Single and combined changes in a minibinder against ribosome-binding factor A

Target, bacterial ribosome-binding factor A: MSRSARVGDLLIEELSDLLLREIKDPRIGFVTITEAEVSDDLRHARVYVVTHETGEERQRTLEGLQSARSYLRAALGRRLRLRYIPELTFCIDETLERGLRIHEILKSLETGEKLDGQGS

Starting binder: MSRETLRKVVAPHSDTIRRAVHSGDRTEEDDEKIVTSIAALIIILTKNGFSPEEIAAIIRRALQ

The binder has three helices. Helix 1 lies against target Asp9, Ile12, Glu13 and Thr32. Helix 2 crosses the target's strands and loops from Phe30 and His52 to Glu35 and Asp93, and helix 3 meets the target helix running from Arg101 to Leu109. All structures are computed, and every effect on binding is a judgment of a predicted interface, not a measurement. Changes always refer to the binder, and each mutant is made from and compared with the current lead, initially the starting binder.

1. H13R+T16I changes helix 1, where His13 rests on target Thr32 and Thr16 grazes target Phe30. As a result of the pair, predicted affinity increases, and this mutant becomes the current lead. Arg13 hydrogen-bonds to target Ser16, Thr32 and the Ile33 backbone, while Ile16 packs against target Leu20 and Phe30. Binder Ser2 and Thr5 each lose a hydrogen bond. Covering a hydrophobic patch with isoleucine plausibly helps, but the two changes cannot be credited separately.

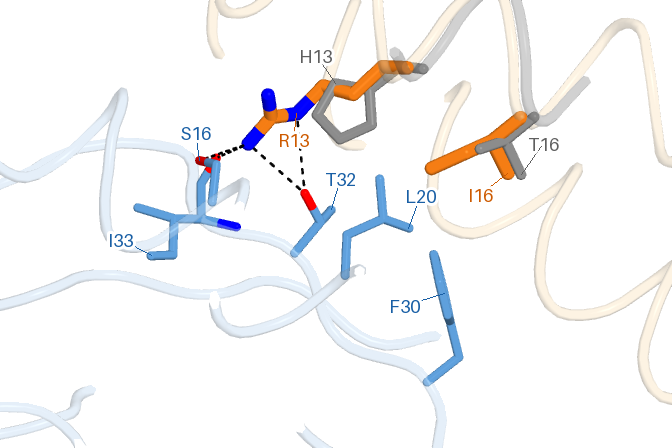
H13R+T16I beside target Ser16, Leu20, Phe30, Thr32 and Ile33, with old side chains in gray, new ones in orange and target residues in blue. Each close-up shows one of several predicted models, with close polar atoms joined by dashes; the text follows the consensus of the predictions, so the two can differ.

2. R13N shortens the residue that bonds to target Ser16, Thr32 and Ile33. Once it is made, the modelled interaction is strengthened, and Asn13 is carried forward. Asparagine only brushes target Thr32, but binder Ser2 and Thr5 recover their hydrogen bonds to target Asp9 and Glu13. The smaller side chain may let the start of helix 1 settle more closely.

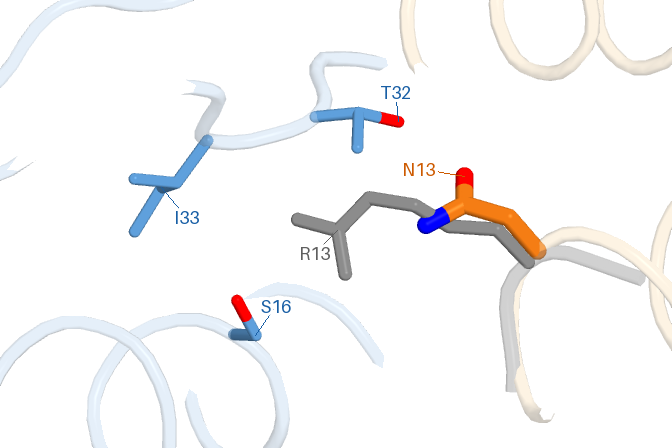
R13N near target Ser16, Thr32 and Ile33.

3. V9Q replaces a helix 1 valine that packs on target Ile12. It seems that this change is unfavorable to predicted binding, and it is not kept. Gln9 still touches Ile12 and adds hydrogen bonds to target Ser16 and the Ile33 backbone. These contacts do not explain the decline.

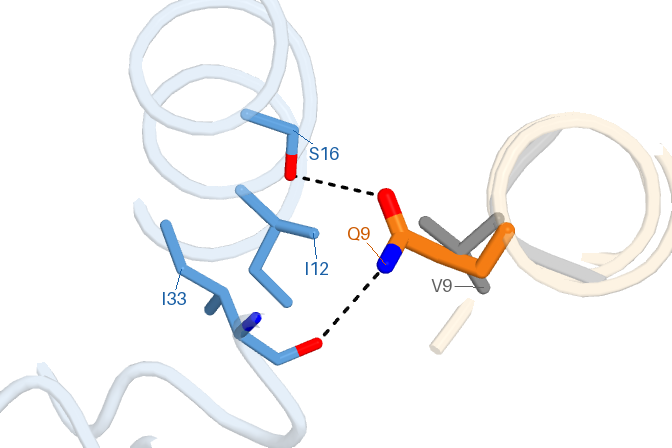
V9Q with target Ile12, Ser16 and Ile33.

4. V9Q+P12M alters the same Ile12 contact along with binder Pro12, which has no steady partner. Computed affinity decreases sharply, and the current lead stands. The binder shifts: both new side chains meet target Phe30, Gln9 bonds to target Thr32, and binder Ser2 and Thr5 lose their bonds to target Asp9. The new contacts apparently fail to make up for the displaced N-terminus.

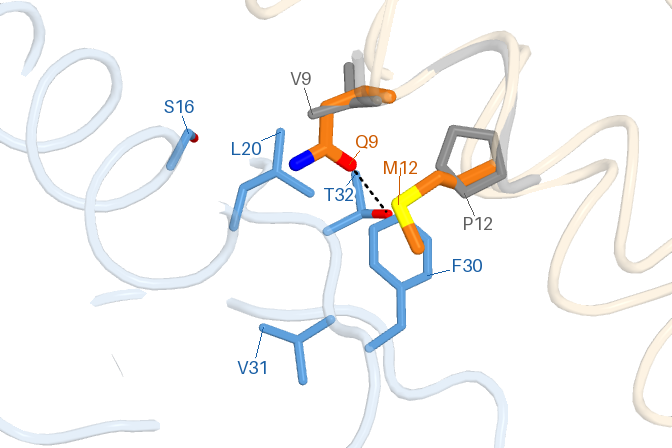
V9Q+P12M near target Phe30, Val31 and Thr32, with the old binder laid onto the new pose.

5. V9Q+K47R combines the change beside target Ile12 with one at Lys47, a helix 2 residue that forms salt bridges with target Glu35 and Asp93. With both made, the predicted interaction is severely undermined, and the mutant is set aside. Arg47 keeps the Asp93 bridge and bonds to target Thr95, but no longer pairs with Glu35. Since V9Q alone costs less, arginine appears to add to the loss despite conserving the charge.

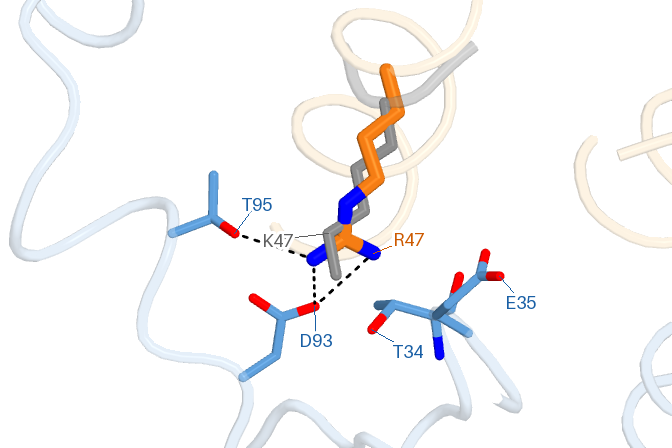
K47R among target Thr34, Glu35, Asp93 and Thr95.

6. A56V enlarges a helix 3 residue lying against target Ser108 and Leu109. The change seems inconsequential for predicted binding and is not adopted. Val56 packs on target Ile105 and Ser108 instead, and binder Pro52 loses touch with target Glu104. One small hydrophobic contact probably substitutes for another.

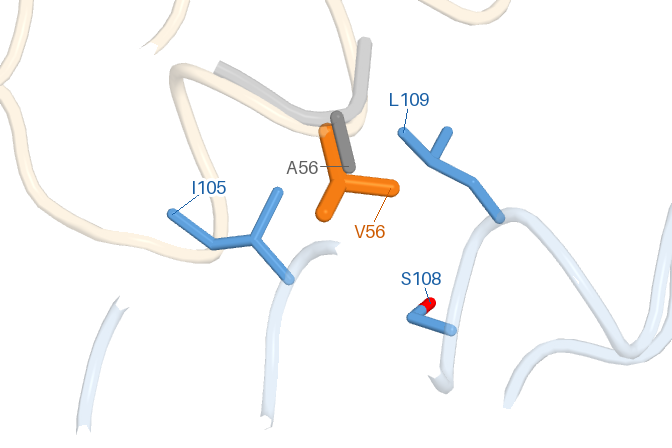
A56V against target Ile105, Ser108 and Leu109.

7. K47N+A56S replaces the lysine paired with target Glu35 and Asp93 and the alanine on target Ser108 and Leu109. Predicted affinity falls steeply, so neither change is kept. Asn47 bonds only to the target Thr34 backbone, Ser56 makes scant contact, and the binder shifts, losing its bonds to target Asp9. Removing the charge is a likely cause, though a polar serine on a hydrophobic surface may contribute.

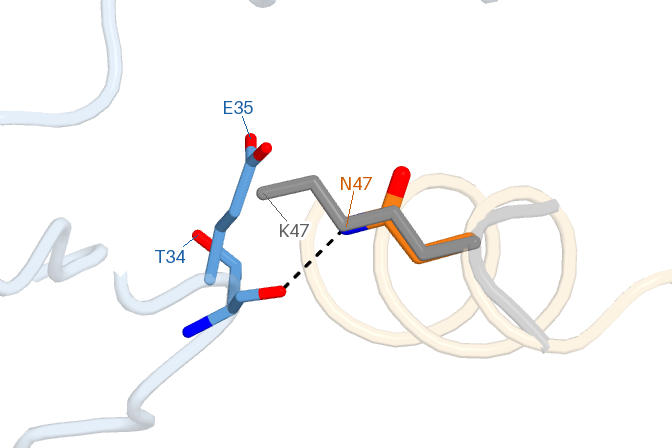
K47N near target Thr34 and Glu35, with the old binder laid onto the new pose.

8. S2R changes an N-terminal loop residue whose backbone and side chain both bond to target Asp9. Once it is made, the computed interaction is weakened, and Ser2 stays. Arg2 retains the backbone bond and forms salt bridges with target Asp9 and Glu13, so the contacts alone would suggest a gain. Serine may be better at capping the start of helix 1.

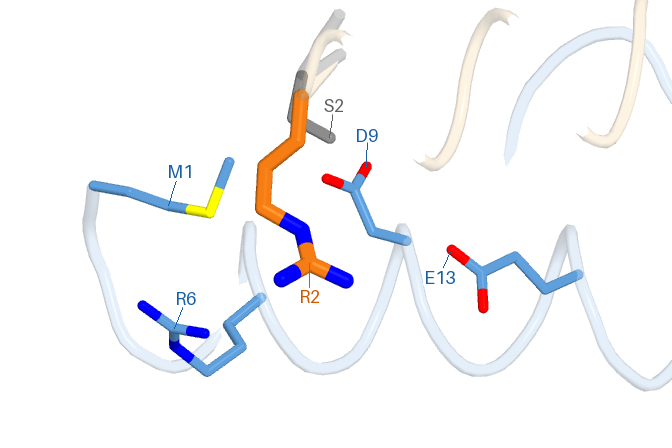
S2R with target Met1, Arg6, Asp9 and Glu13.

9. A39E+E53P changes two peripheral residues: Ala39 in helix 2 grazes target Val50 and Leu96, and Glu53 in helix 3 grazes target Ser108. The pair appears unfavorable to modelled binding and is dropped. Glu39 packs on Leu96, Pro53 remains marginal, and binder Thr36 loses target Val31. A carboxylate beside hydrophobic residues could be costly, but the proline's effect is not separated from it.

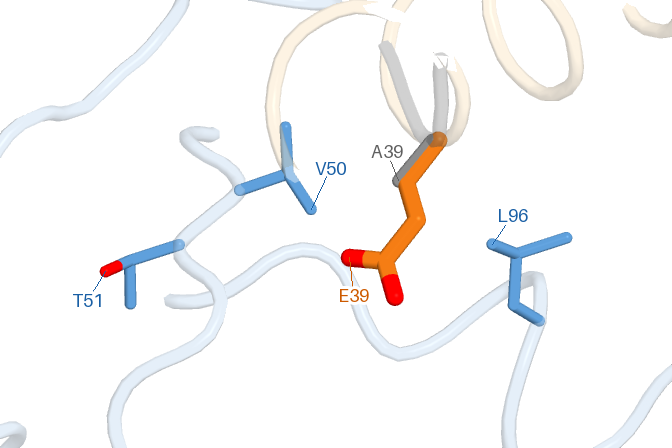
A39E near target Val50, Thr51 and Leu96.

10. V9Q+K47R+R61K changes the residues facing target Ile12 and the Glu35–Asp93 pair, plus Arg61 in helix 3, which has no steady target contact. Expected affinity decreases greatly, leaving the current lead in place. Lys61 also makes no lasting contact, and binder Ser2 and Thr5 lose hydrogen bonds to target Asp9. Arg47 forms both salt bridges here, so a missing bridge cannot fully explain mutant 5. Its bulkier head group may simply fit less well.

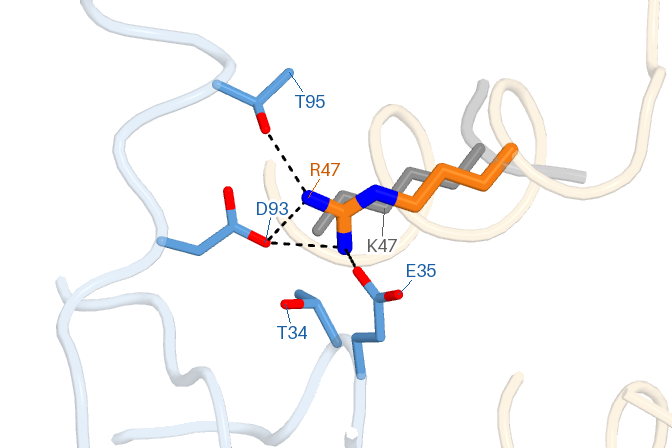
K47R in the triple mutant, with target Thr34, Glu35, Asp93 and Thr95.

11. V9Q+P12M+K47R alters the valine on target Ile12, the noncontacting proline and the salt-bridging lysine. With these in place, the predicted interaction is greatly weakened, and none is carried forward. The binder adopts a different pose, with Gln9 on target Thr32, Met12 on target Phe30 and Arg47 hardly reaching target Glu35. V9Q+P12M already fares badly, so arginine's share is unclear.

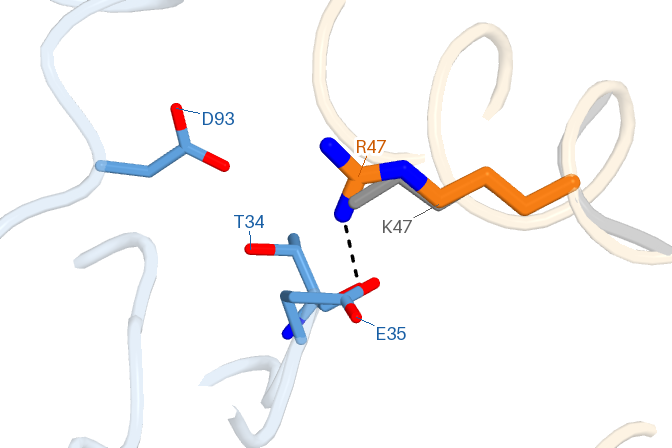
K47R near target Thr34, Glu35 and Asp93, with the old binder laid onto the new pose.

12. V9Q+V10T+P12M changes Val9, on target Ile12, and its helix 1 neighbors Val10 and Pro12, neither of which has a steady partner. It seems that this combination is favorable to predicted binding, and it becomes the current lead. Gln9 packs on Ile12 and bonds to target Ser16, Met12 packs on Ser16, and binder Asn13 gains a bond to target Thr32. Only Thr10 distinguishes this mutant from mutant 4, yet it makes no steady target contact. It may act indirectly, through how helix 1 sits within the binder.

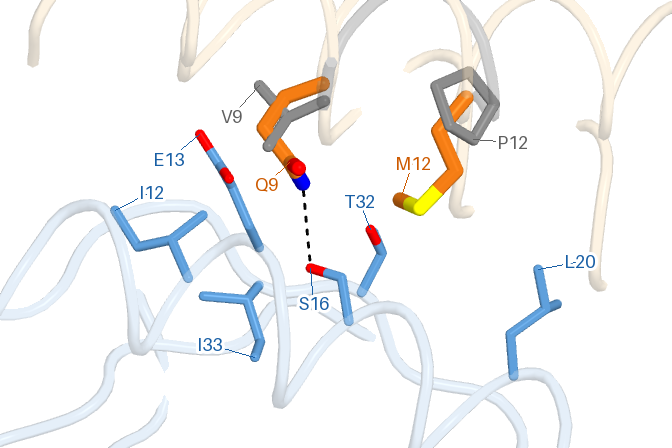
V9Q+P12M in the Thr10 mutant, near target Ile12, Glu13, Ser16, Leu20 and Thr32.

13. I16H+K33E+I59D alters a residue in each helix: Ile16 packs on target Leu20 and Phe30, Lys33 on Phe30, and Ile59 on target Leu109. As a result, computed affinity drops sharply, and the changes are discarded. His16 and Glu33 keep those partners, but Asp59 leaves Leu109, the binder shifts, and its Ile42 loses target Ile105. Trading hydrophobic side chains for polar or charged ones is the probable cost, although no single change is isolated.

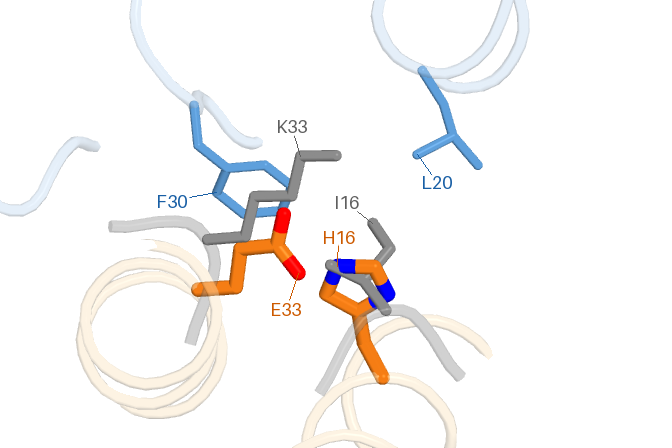
I16H+K33E beside target Leu20 and Phe30.

14. A40F+K47Y places aromatic rings in helix 2, where Ala40 sits on target Thr32 and Lys47 pairs with target Glu35 and Asp93. Once they are introduced, the modelled interaction is badly undermined, and the current lead stands. Phe40 stays on Thr32, while Tyr47 packs on target Thr34 and Leu96 and hydrogen-bonds to Asp93. Both salt bridges disappear and the binder shifts. Lost charge pairing, crowding at position 40, or both may be responsible.

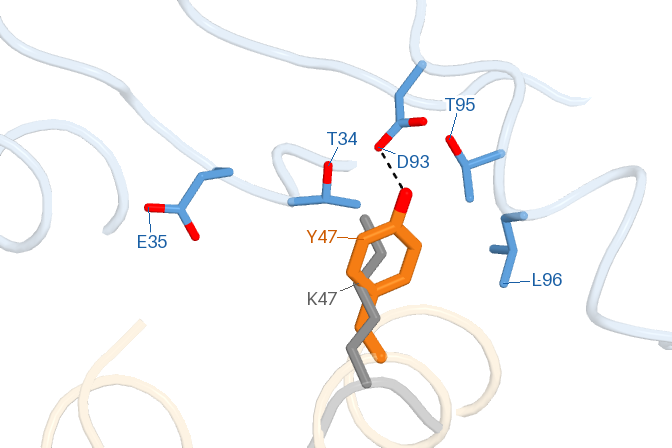
K47Y among target Thr34, Glu35, Asp93, Thr95 and Leu96.

15. V35T+I43V changes helix 2 at Val35, which skims target His52, and Ile43, which nestles among target Thr34, Val50, Asp93, Thr95 and Leu96. The pair seems to matter little for predicted binding and is not kept. Thr35 packs on His52, binder Glu32 loses its bond to that histidine, and Val43 gives up Val50 and Asp93. The pocket may tolerate a smaller branched residue, or the two changes may offset each other.

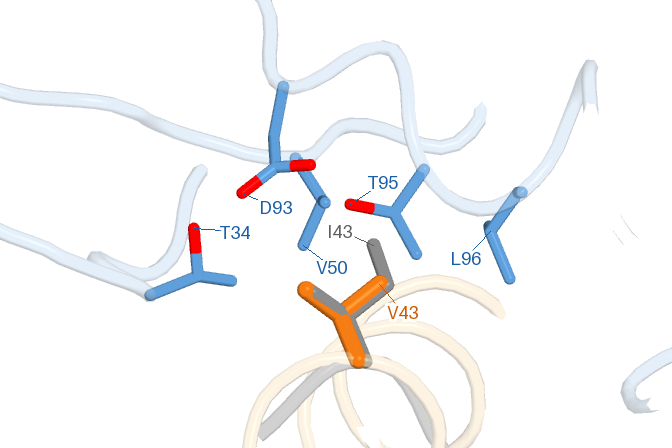
I43V with target Thr34, Val50, Asp93, Thr95 and Leu96.

16. F50M changes the loop before helix 3, where the Phe50 backbone bonds to target Arg101. Predicted affinity holds, and Phe50 is retained. Met50 only brushes Arg101, suggesting that neither the ring nor the backbone bond is decisive.

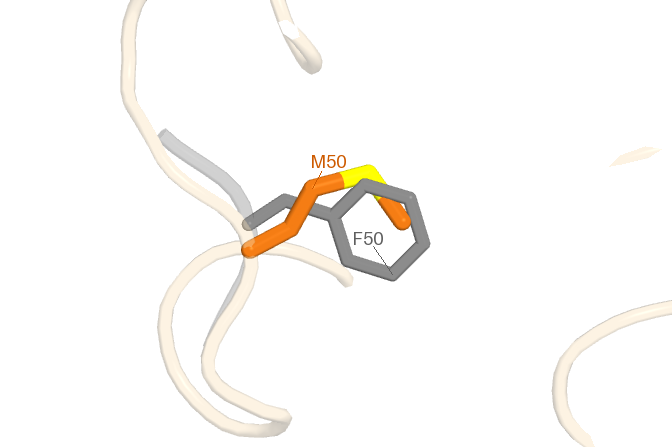
F50M, with no target residue close enough to be drawn.

17. M1Y+R60E changes both ends of the binder. Met1 lightly touches target Met1, Asp9, Ile12 and Thr34, while Arg60 bonds to the target Ser108 backbone and packs on target Gly112. Once the pair is made, the predicted interaction is much weaker, and the mutant is dropped. Tyr1 packs on Ile12 and bonds to the Thr34 backbone, but Glu60 has no steady partner. Charge reversal is the likelier cause, as glutamate cannot donate arginine's hydrogen bond, though it is not tested alone.

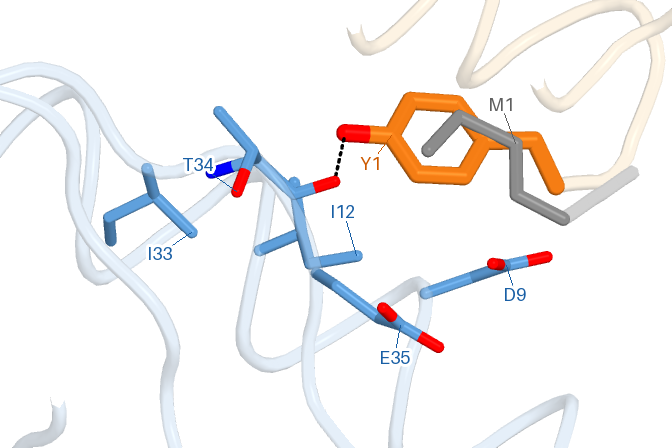
M1Y near target Asp9, Ile12, Ile33, Thr34 and Glu35.

The best design is mutant 12, which carries V9Q+V10T+P12M+H13N+T16I, all in helix 1. Its interface is modelled with confidence, and its predicted binding is far better than that of the starting binder.

Final binder: MSRETLRKQTAMNSDIIRRAVHSGDRTEEDDEKIVTSIAALIIILTKNGFSPEEIAAIIRRALQ

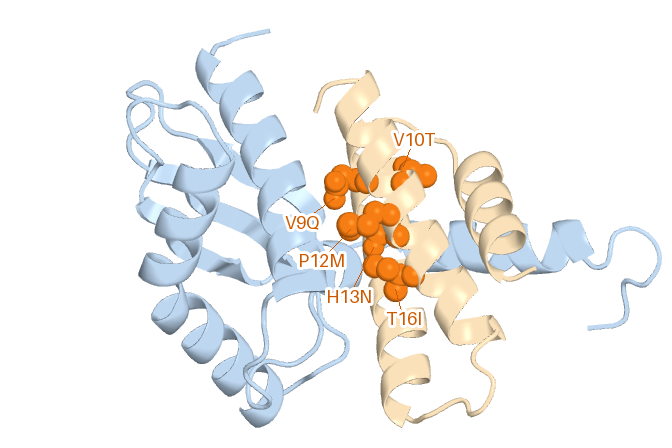
The final complex, with the target in pale blue, the binder in pale orange and side chains that differ from the start as orange spheres.

Against this target, the predictions favor a binder with serine at position 2 bonding to target Asp9, Thr5 and Lys8 engaging target Glu13, and lysine at position 47 between target Glu35 and Asp93. A compact polar residue at 13 suits target Thr32. The favored design also has hydrophobic side chains at 16 over target Leu20 and Phe30, at 42 and 43 around target Leu96, and at 55, 56 and 59 along target Ile105 and Leu109, with Arg60 bonding to the end of that helix. Gln9 and Met12 are favored only in the company of Thr10. Conservative changes at 35, 43, 50 and 56 appear tolerated without gain.

The predictions argue against arginine at position 2, and against every tested combination that replaces Lys47 or puts an acidic residue at 39, 59 or 60. Extra hydrogen bonds or salt bridges do not by themselves improve predicted binding, and every mutant that moves the binder from its pose is computed to bind much less well.